Researcher: The binder covers a patch of loop and helix where methionine, tyrosine, leucine and valine lie among polar and charged side chains. The target is a bacterial protein containing an alkyl hydroperoxide reductase subunit C/thiol-specific antioxidant domain.

Its sequence is: MKLPVPQTPSAKSYLGLTGEGSFAISQIKAQVVIIEIFNMYCSNCQREAPKVNELYRAVDKDPNLKGKIKIIGIGAGNTPLEAEVFRKNYQVPFPLFPDEDYAIHKAIGEVRTPFFICAKRNADGSLNVFHTNKGGFQAPAQFLKQIVTLSGL

The starting design, a 63-residue minibinder, is: QFDIEELIELFRRFGKDDRGLREAFFVLYRLIRASIKFDSDEEAFQYAYKYYQAIMRYLERRQ

Predicted complex (target, then binder):
């Protein structure tokens, strides 16, 4: 699964990327990666955005989790402009990526949005999915606690 | 020519999934671009998206 390297230096630094062009999600410098599959026209995604932002802030404020858990969004069927409009509208503090042709969405089973994929870095350096969440999560703090427990952070 | 009632009905009838909602949004976007000048495509898109959000809130309240 490949994504374009962010043009924004802060997003590039957040993900720990040094190259240009494209990157694999396994290149993200984190112990846990949380991926939101969203679409900017999806009402549930719009309602979920403040809660995902709160999840980001909970990670960022915790010195034991900061830098270990990183969050990205992938906009199923959204162009780069659409992803940027969504990011600005909901003040999303983590990188959002387009999936304009639905290529990633198809590869993961054409899931309904929002959909969350949680992956953990193994000792051998590989990234392995340990949890998924269909639809929105109820409380950001409770969801974070679940991720920490299941990942062993 | 597209009036407000026709636009809301378009969203009601064809907004059953993300693809249909996107199609309805672009009808709205084109109507807005025909009526209002913007300095950039992004500005026009932001304006239309806020209008879209208002339409969606209206339809949700009437369920």
């Amino acid at each position: 699964m490949k994504l374009p390297v962010p043009q924004t230096p802060s997003a590039k630094s957040y993900l720990g990327l040094t190259g240009e062009g494209s990157f694999a999600i396994s290149q993200i410098k984190a112990q846990v990666v949380i991926i939101e599959i969203f679409n900017m026209y999806c009402s549930n995604c719009q309602r979920e955005a403040p809660k995902v932002n709160e999840l980001y802030r909970a990670v960022d404020k915790d010195p034991n989790l900061k830098g270990k858990i990183k969050i990205i969004g992938i906009g199923a069927g959204n162009t780069p402009l659409e992803a940027e409009v969504f990011r600005k509208n909901y003040q999303v503090p983590f990188p959002l990526f387009p999936d304009e042709d639905y290529a990633i969405h198809k590869a993961i089973g054409e899931v309904r949005t929002p959909f969350f994929i949680c992956a953990k870095r193994n000792a051998d350096g590989s990234l392995n999915v340990f949890h998924t969440n269909k639809g929105g999560f109820q409380a950001p703090a409770q969801f974070l606690k679940q991720i920490v427990t299941l990942s062993g952070l | 020519q597209f009036d407000i009632e026709e636009l809301i009905e378009l969203f009601r009838r064809f907004g059953k999934d993300d693809r249909g909602l996107r199609e309805a949004f672009f009808v709205l976007y084109r109507l807005i671009r025909a009526s209002i000048k913007f300095d950039s495509d992004e500005e026009a898109f932001q304006y239309a998206y806020k209008y879209y959000q208002a339409i969606m809130r209206y339809l949700e309240r009437r369920q």

Modeller: Every structure here comes from a model, and every effect on binding is predicted from those structures, not measured. The binder's second and third helices face the target's loop around Met40 and Tyr41 and its helix running from Leu81 to Tyr90. Each binder mutant is compared with the baseline, the best design so far.

Researcher: What happens with arginine in place of Leu21, on the binder's second helix?

Modeller: Predicted binding is essentially unchanged, so leucine stays. Leucine rests against the target's Tyr41, whereas arginine hydrogen-bonds to that residue's backbone. Other hydrogen bonds come and go, and the exchanges seem to balance.

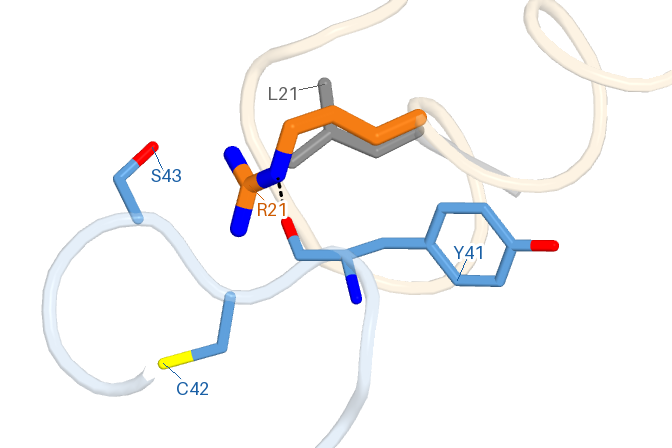
Arginine (orange) in place of Leu21 (gray), with the target's Tyr41, Cys42 and Ser43 in blue. Only one of the repeated predictions is pictured each time, with dashes for its possible hydrogen bonds; a bond that most other predictions lack is treated as absent in the text.

Researcher: And arginine in place of Tyr52, on the third helix?

Modeller: That is predicted to impair binding severely. Tyrosine both lies against the target's Tyr41 and hydrogen-bonds to its backbone. Arginine preserves the bond but loses the packing, which suggests that the aromatic ring is what counts.

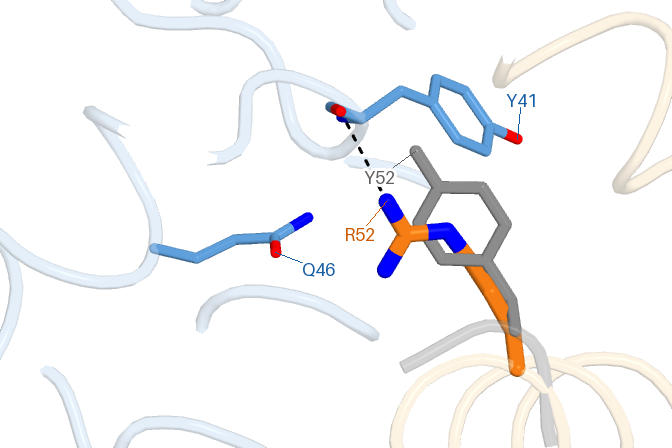
Arginine in place of Tyr52, with the target's Tyr41 and Gln46.

Researcher: What about phenylalanine in place of Tyr52?

Modeller: Binding is predicted to hold steady, and the baseline keeps tyrosine. With no hydroxyl, phenylalanine gives up the backbone hydrogen bond but still meets the target's Tyr41. Taken with the arginine mutant, this points to ring packing as the main contribution.

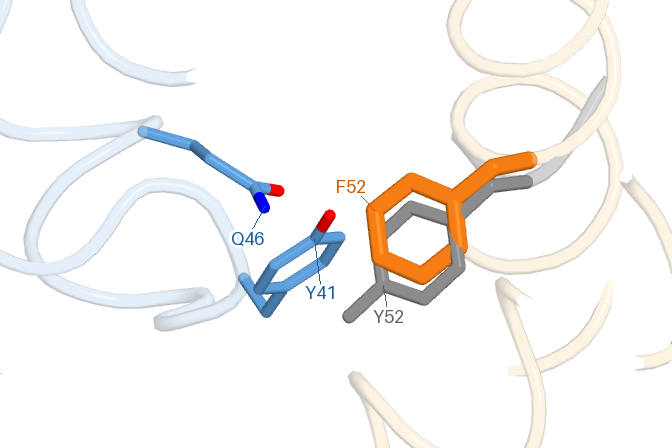
Phenylalanine in place of Tyr52, beside the target's Tyr41 and Gln46.

Researcher: How does serine in place of Tyr49, a helical turn away, fare?

Modeller: It is predicted to impair binding greatly. Tyrosine nestles among the target's Met40, Val85, Asn89 and Tyr90, with hydrogen bonds to the target's Gln46 and Met40 backbone. The mutant cannot be placed reliably, probably because serine is too small to fill that space.

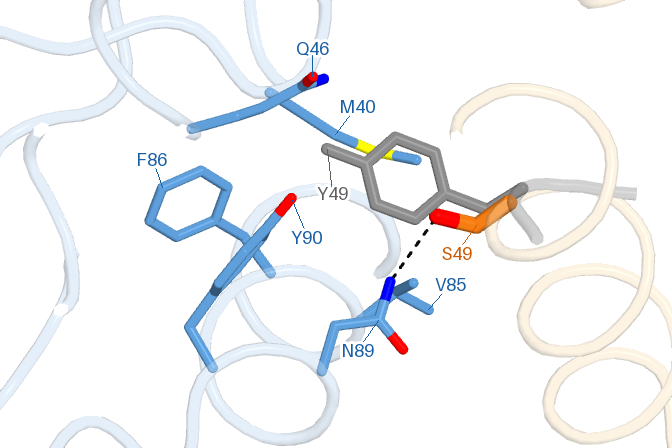
Serine in place of Tyr49, with target residues including Met40, Val85, Asn89 and Tyr90.

Researcher: Next door, what does arginine in place of Lys50 do?

Modeller: It makes no appreciable difference to predicted binding, so lysine remains. Both side chains are long and positive, and both only graze the target's Asn89.

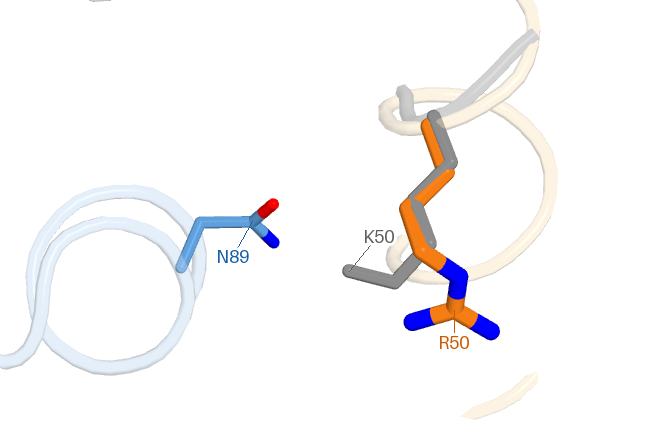
Arginine in place of Lys50, near the target's Asn89.

Researcher: And leucine in place of Glu42, early in the third helix?

Modeller: Predicted binding stays level, and glutamate is retained. Glutamate touches the target's Leu81 and forms a salt bridge with its Lys88, but sits near its negative Glu84. Leucine trades both attraction and repulsion for packing against the target's Leu81, Val85 and Lys88, apparently an even exchange.

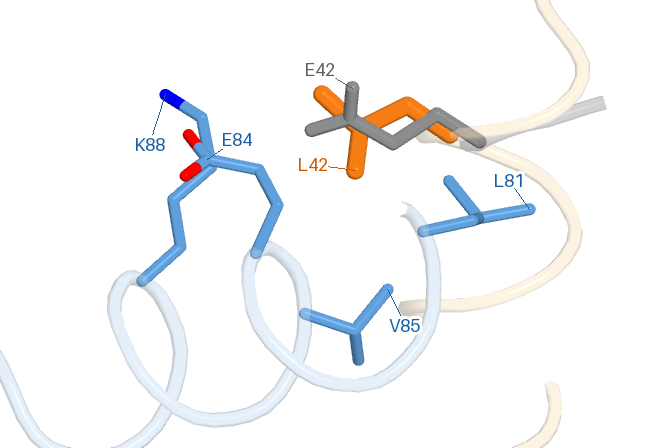
Leucine in place of Glu42, with the target's Leu81, Glu84, Val85 and Lys88.

Researcher: What of lysine in place of Phe45, on the same helix?

Modeller: This mutation is predicted to impair binding sharply. Phenylalanine covers the target's Met40, Leu81, Glu82 and Val85, and with lysine no dependable bound arrangement emerges. Burying a charge on that mostly nonpolar patch is likely costly, even with a glutamate nearby.

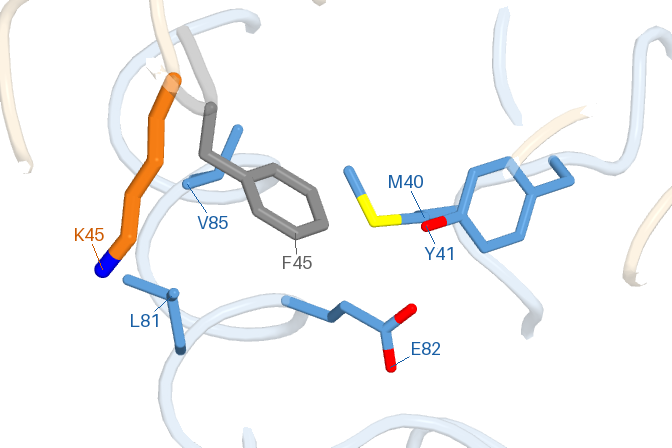
Lysine in place of Phe45, overlaid on the earlier design's pose, with target residues including Met40, Leu81, Glu82 and Val85.

Researcher: How does asparagine in place of Lys50 compare?

Modeller: It is predicted to impair binding, and is not carried forward. Like lysine, asparagine only brushes the target's Asn89, so the contacts don't explain the loss.

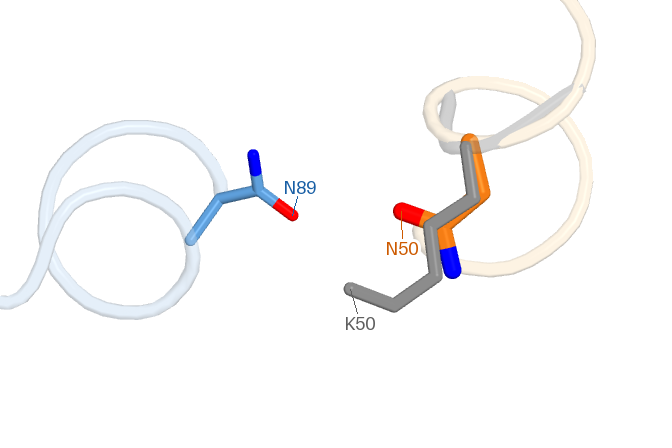
Asparagine in place of Lys50, near the target's Asn89.

Researcher: And methionine in place of Phe45?

Modeller: Methionine is predicted to improve binding, and this mutant becomes the baseline. It keeps contact with the target's Leu81, Glu82 and Val85, though not Met40, while the binder's Phe26 now reaches Glu82. Hydrogen bonds from the binder's Asp18 and Gln46 to the target's Thr113 and Asn89, respectively, disappear. A flexible nonpolar chain may let the helices settle more comfortably.

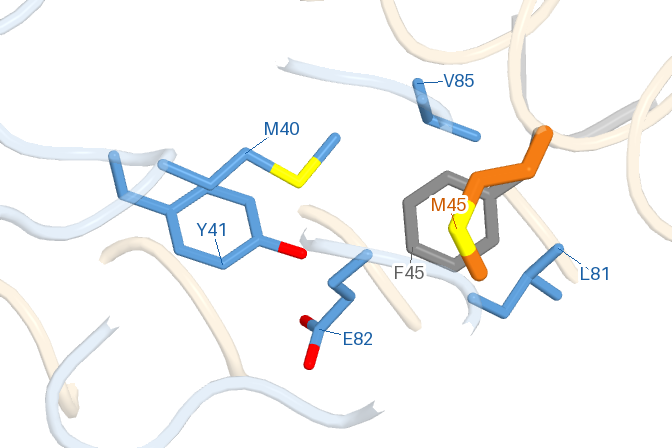
Methionine in place of Phe45, with target residues including Met40, Leu81, Glu82 and Val85.

Researcher: What does valine in place of Tyr49 do?

Modeller: It is predicted to impair binding heavily. The model gives no trustworthy placement for this mutant. Valine is nonpolar, but presumably too short to span the gap from the target's Met40 to its Asn89 and Tyr90 as the ring does.

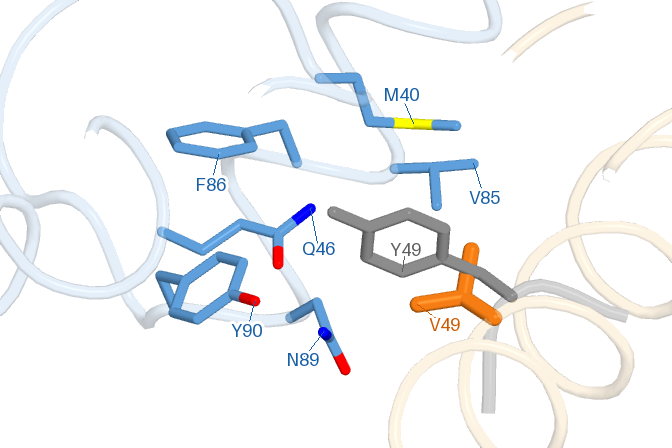
Valine in place of Tyr49, with target residues including Met40, Val85, Asn89 and Tyr90.

Researcher: How about arginine in place of Met45?

Modeller: Arginine is predicted to impair binding drastically. Methionine's fit against the target's Leu81, Glu82 and Val85 gives way to an uncertain complex. As with lysine, the likely trouble is a charge where the target favors nonpolar packing.

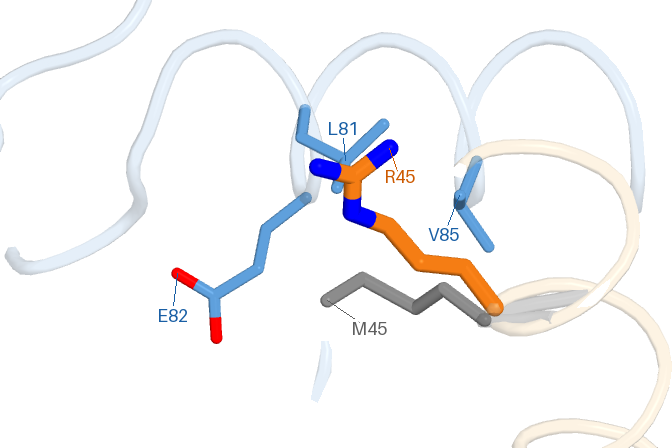
Arginine in place of Met45, overlaid on the earlier design's pose, with the target's Leu81, Glu82 and Val85.

Researcher: On the second helix, what follows from alanine in place of Arg22?

Modeller: Binding is predicted to be greatly impaired. Arginine lies along the target's Tyr41 and forms a salt bridge with its Glu82, linking the loop and helix parts of the site. Alanine has neither the reach nor the charge, which may be why its complex can't be modelled with confidence.

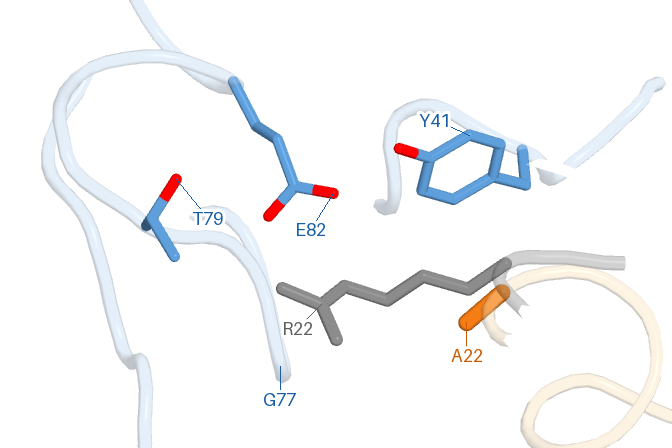
Alanine in place of Arg22, overlaid on the earlier design's pose, with the target's Tyr41, Gly77, Thr79 and Glu82.

Researcher: And isoleucine in place of Asp18, on that helix too?

Modeller: That is predicted to improve binding, so it joins Met45 in the baseline. Both side chains touch the target's Asn39 and Cys42. Aspartate already lacks its hydrogen bond to the target's Thr113 in this background, so isoleucine may cover the same spot without the cost of stripping water from a charge.

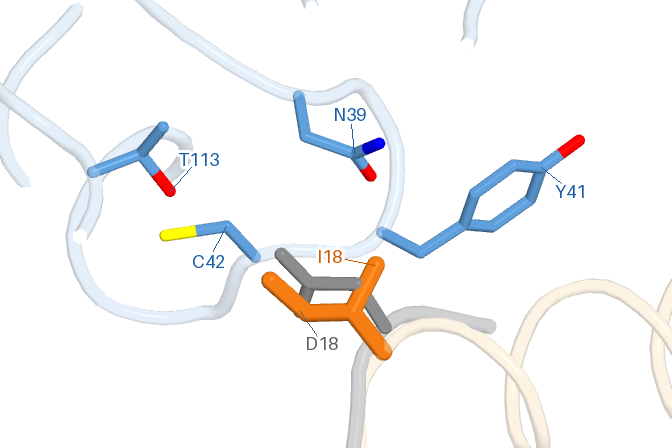
Isoleucine in place of Asp18, with the target's Asn39, Tyr41, Cys42 and Thr113.

Researcher: What happens with phenylalanine in place of Tyr49?

Modeller: Predicted binding is about the same, and tyrosine stays. The hydrogen bonds go, but the ring still sits among the target's Met40, Val85, Asn89 and Tyr90. Set beside serine and valine, this suggests that the ring matters much more than the hydroxyl.

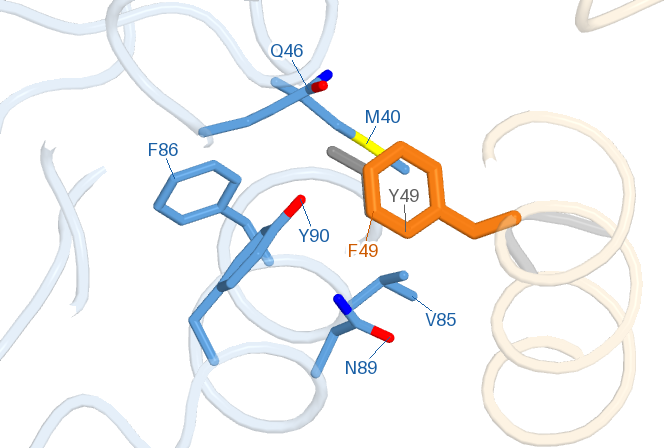
Phenylalanine in place of Tyr49, with target residues including Met40, Val85, Asn89 and Tyr90.

Researcher: And arginine in place of Glu42?

Modeller: The charge reversal is predicted to impair binding. Arginine touches the target's Leu81 and Glu84, but the salt bridge to its Lys88 becomes a meeting of positive charges. That repulsion may explain why arginine costs something where leucine doesn't. The baseline's hydrogen bond from Lys50 to the target's Asn89 is lost too.

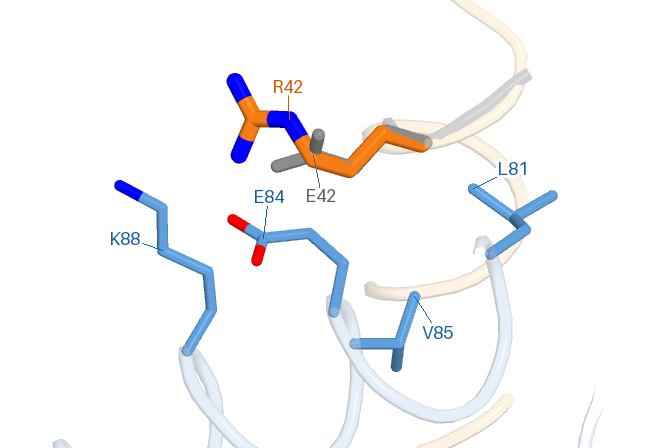
Arginine in place of Glu42, with the target's Leu81, Glu84, Val85 and Lys88.

Researcher: What about glutamate in place of Asp41, its neighbor in the binder?

Modeller: No real change in binding is predicted, so aspartate remains. Either residue only skims the target's Leu81. The salt bridge from the binder's Glu60 to the target's Arg47 drops out, hinting that it contributes little.

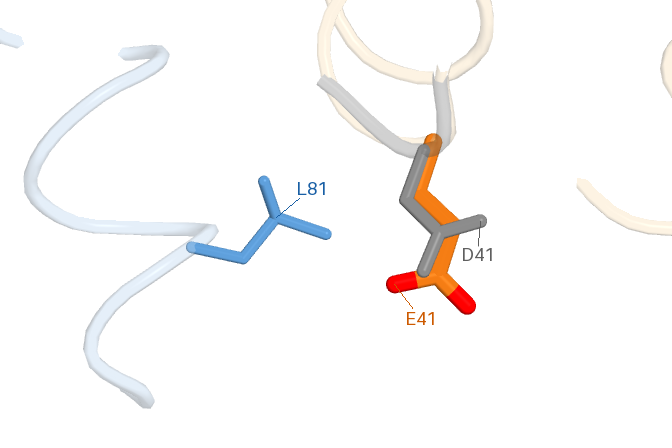
Glutamate in place of Asp41, near the target's Leu81.

Researcher: How does leucine in place of Gln53, on the third helix, fare?

Modeller: Leucine is predicted to improve binding and is carried forward. Glutamine hydrogen-bonds to the target's Asn89 and Tyr90, whereas leucine leans on the target's Gln46. The binder's Ile18 also loses touch with the target's Asn39. Surface hydrogen bonds compete with water, so the new packing may be worth more.

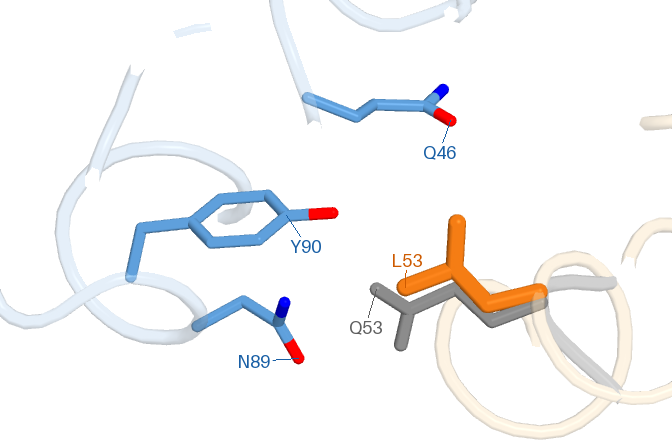
Leucine in place of Gln53, with the target's Gln46, Asn89 and Tyr90.

Researcher: Which design is best overall?

Modeller: The one combining Ile18, Met45 and Leu53, which is predicted to bind far better than the start.

Its sequence is: QFDIEELIELFRRFGKDIRGLREAFFVLYRLIRASIKFDSDEEAMQYAYKYYLAIMRYLERRQ

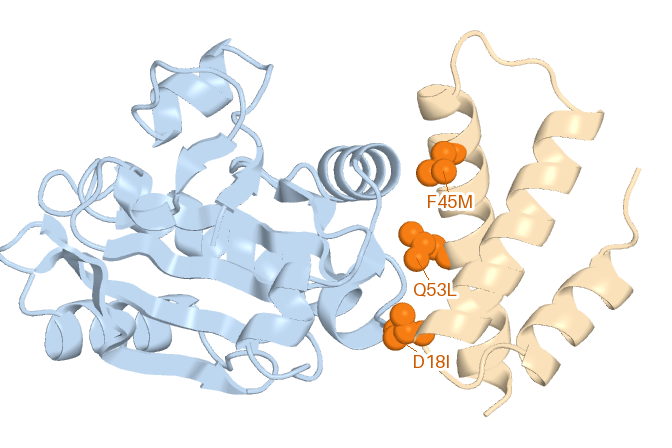
The whole final complex, with the target pale blue, the binder pale orange and the side chains that differ from the start as orange spheres.

Researcher: So what does this target want from a binder?

Modeller: The predictions favor aromatic rings at binder positions 49 and 52, the first between the target's Met40 and Tyr90, the second against its Tyr41. Their hydroxyls appear dispensable. Position 45 does best with a nonpolar chain over the target's Leu81 and Val85, methionine ahead of phenylalanine, and position 22 with an arginine reaching the target's Tyr41 and Glu82. Around that core, isoleucine at 18 and leucine at 53 are favored over the polar originals.

The changes to avoid in the binder, on these predictions, are small residues at 49, alanine at 22, asparagine at 50, and positive charges at 42, 45 or 52.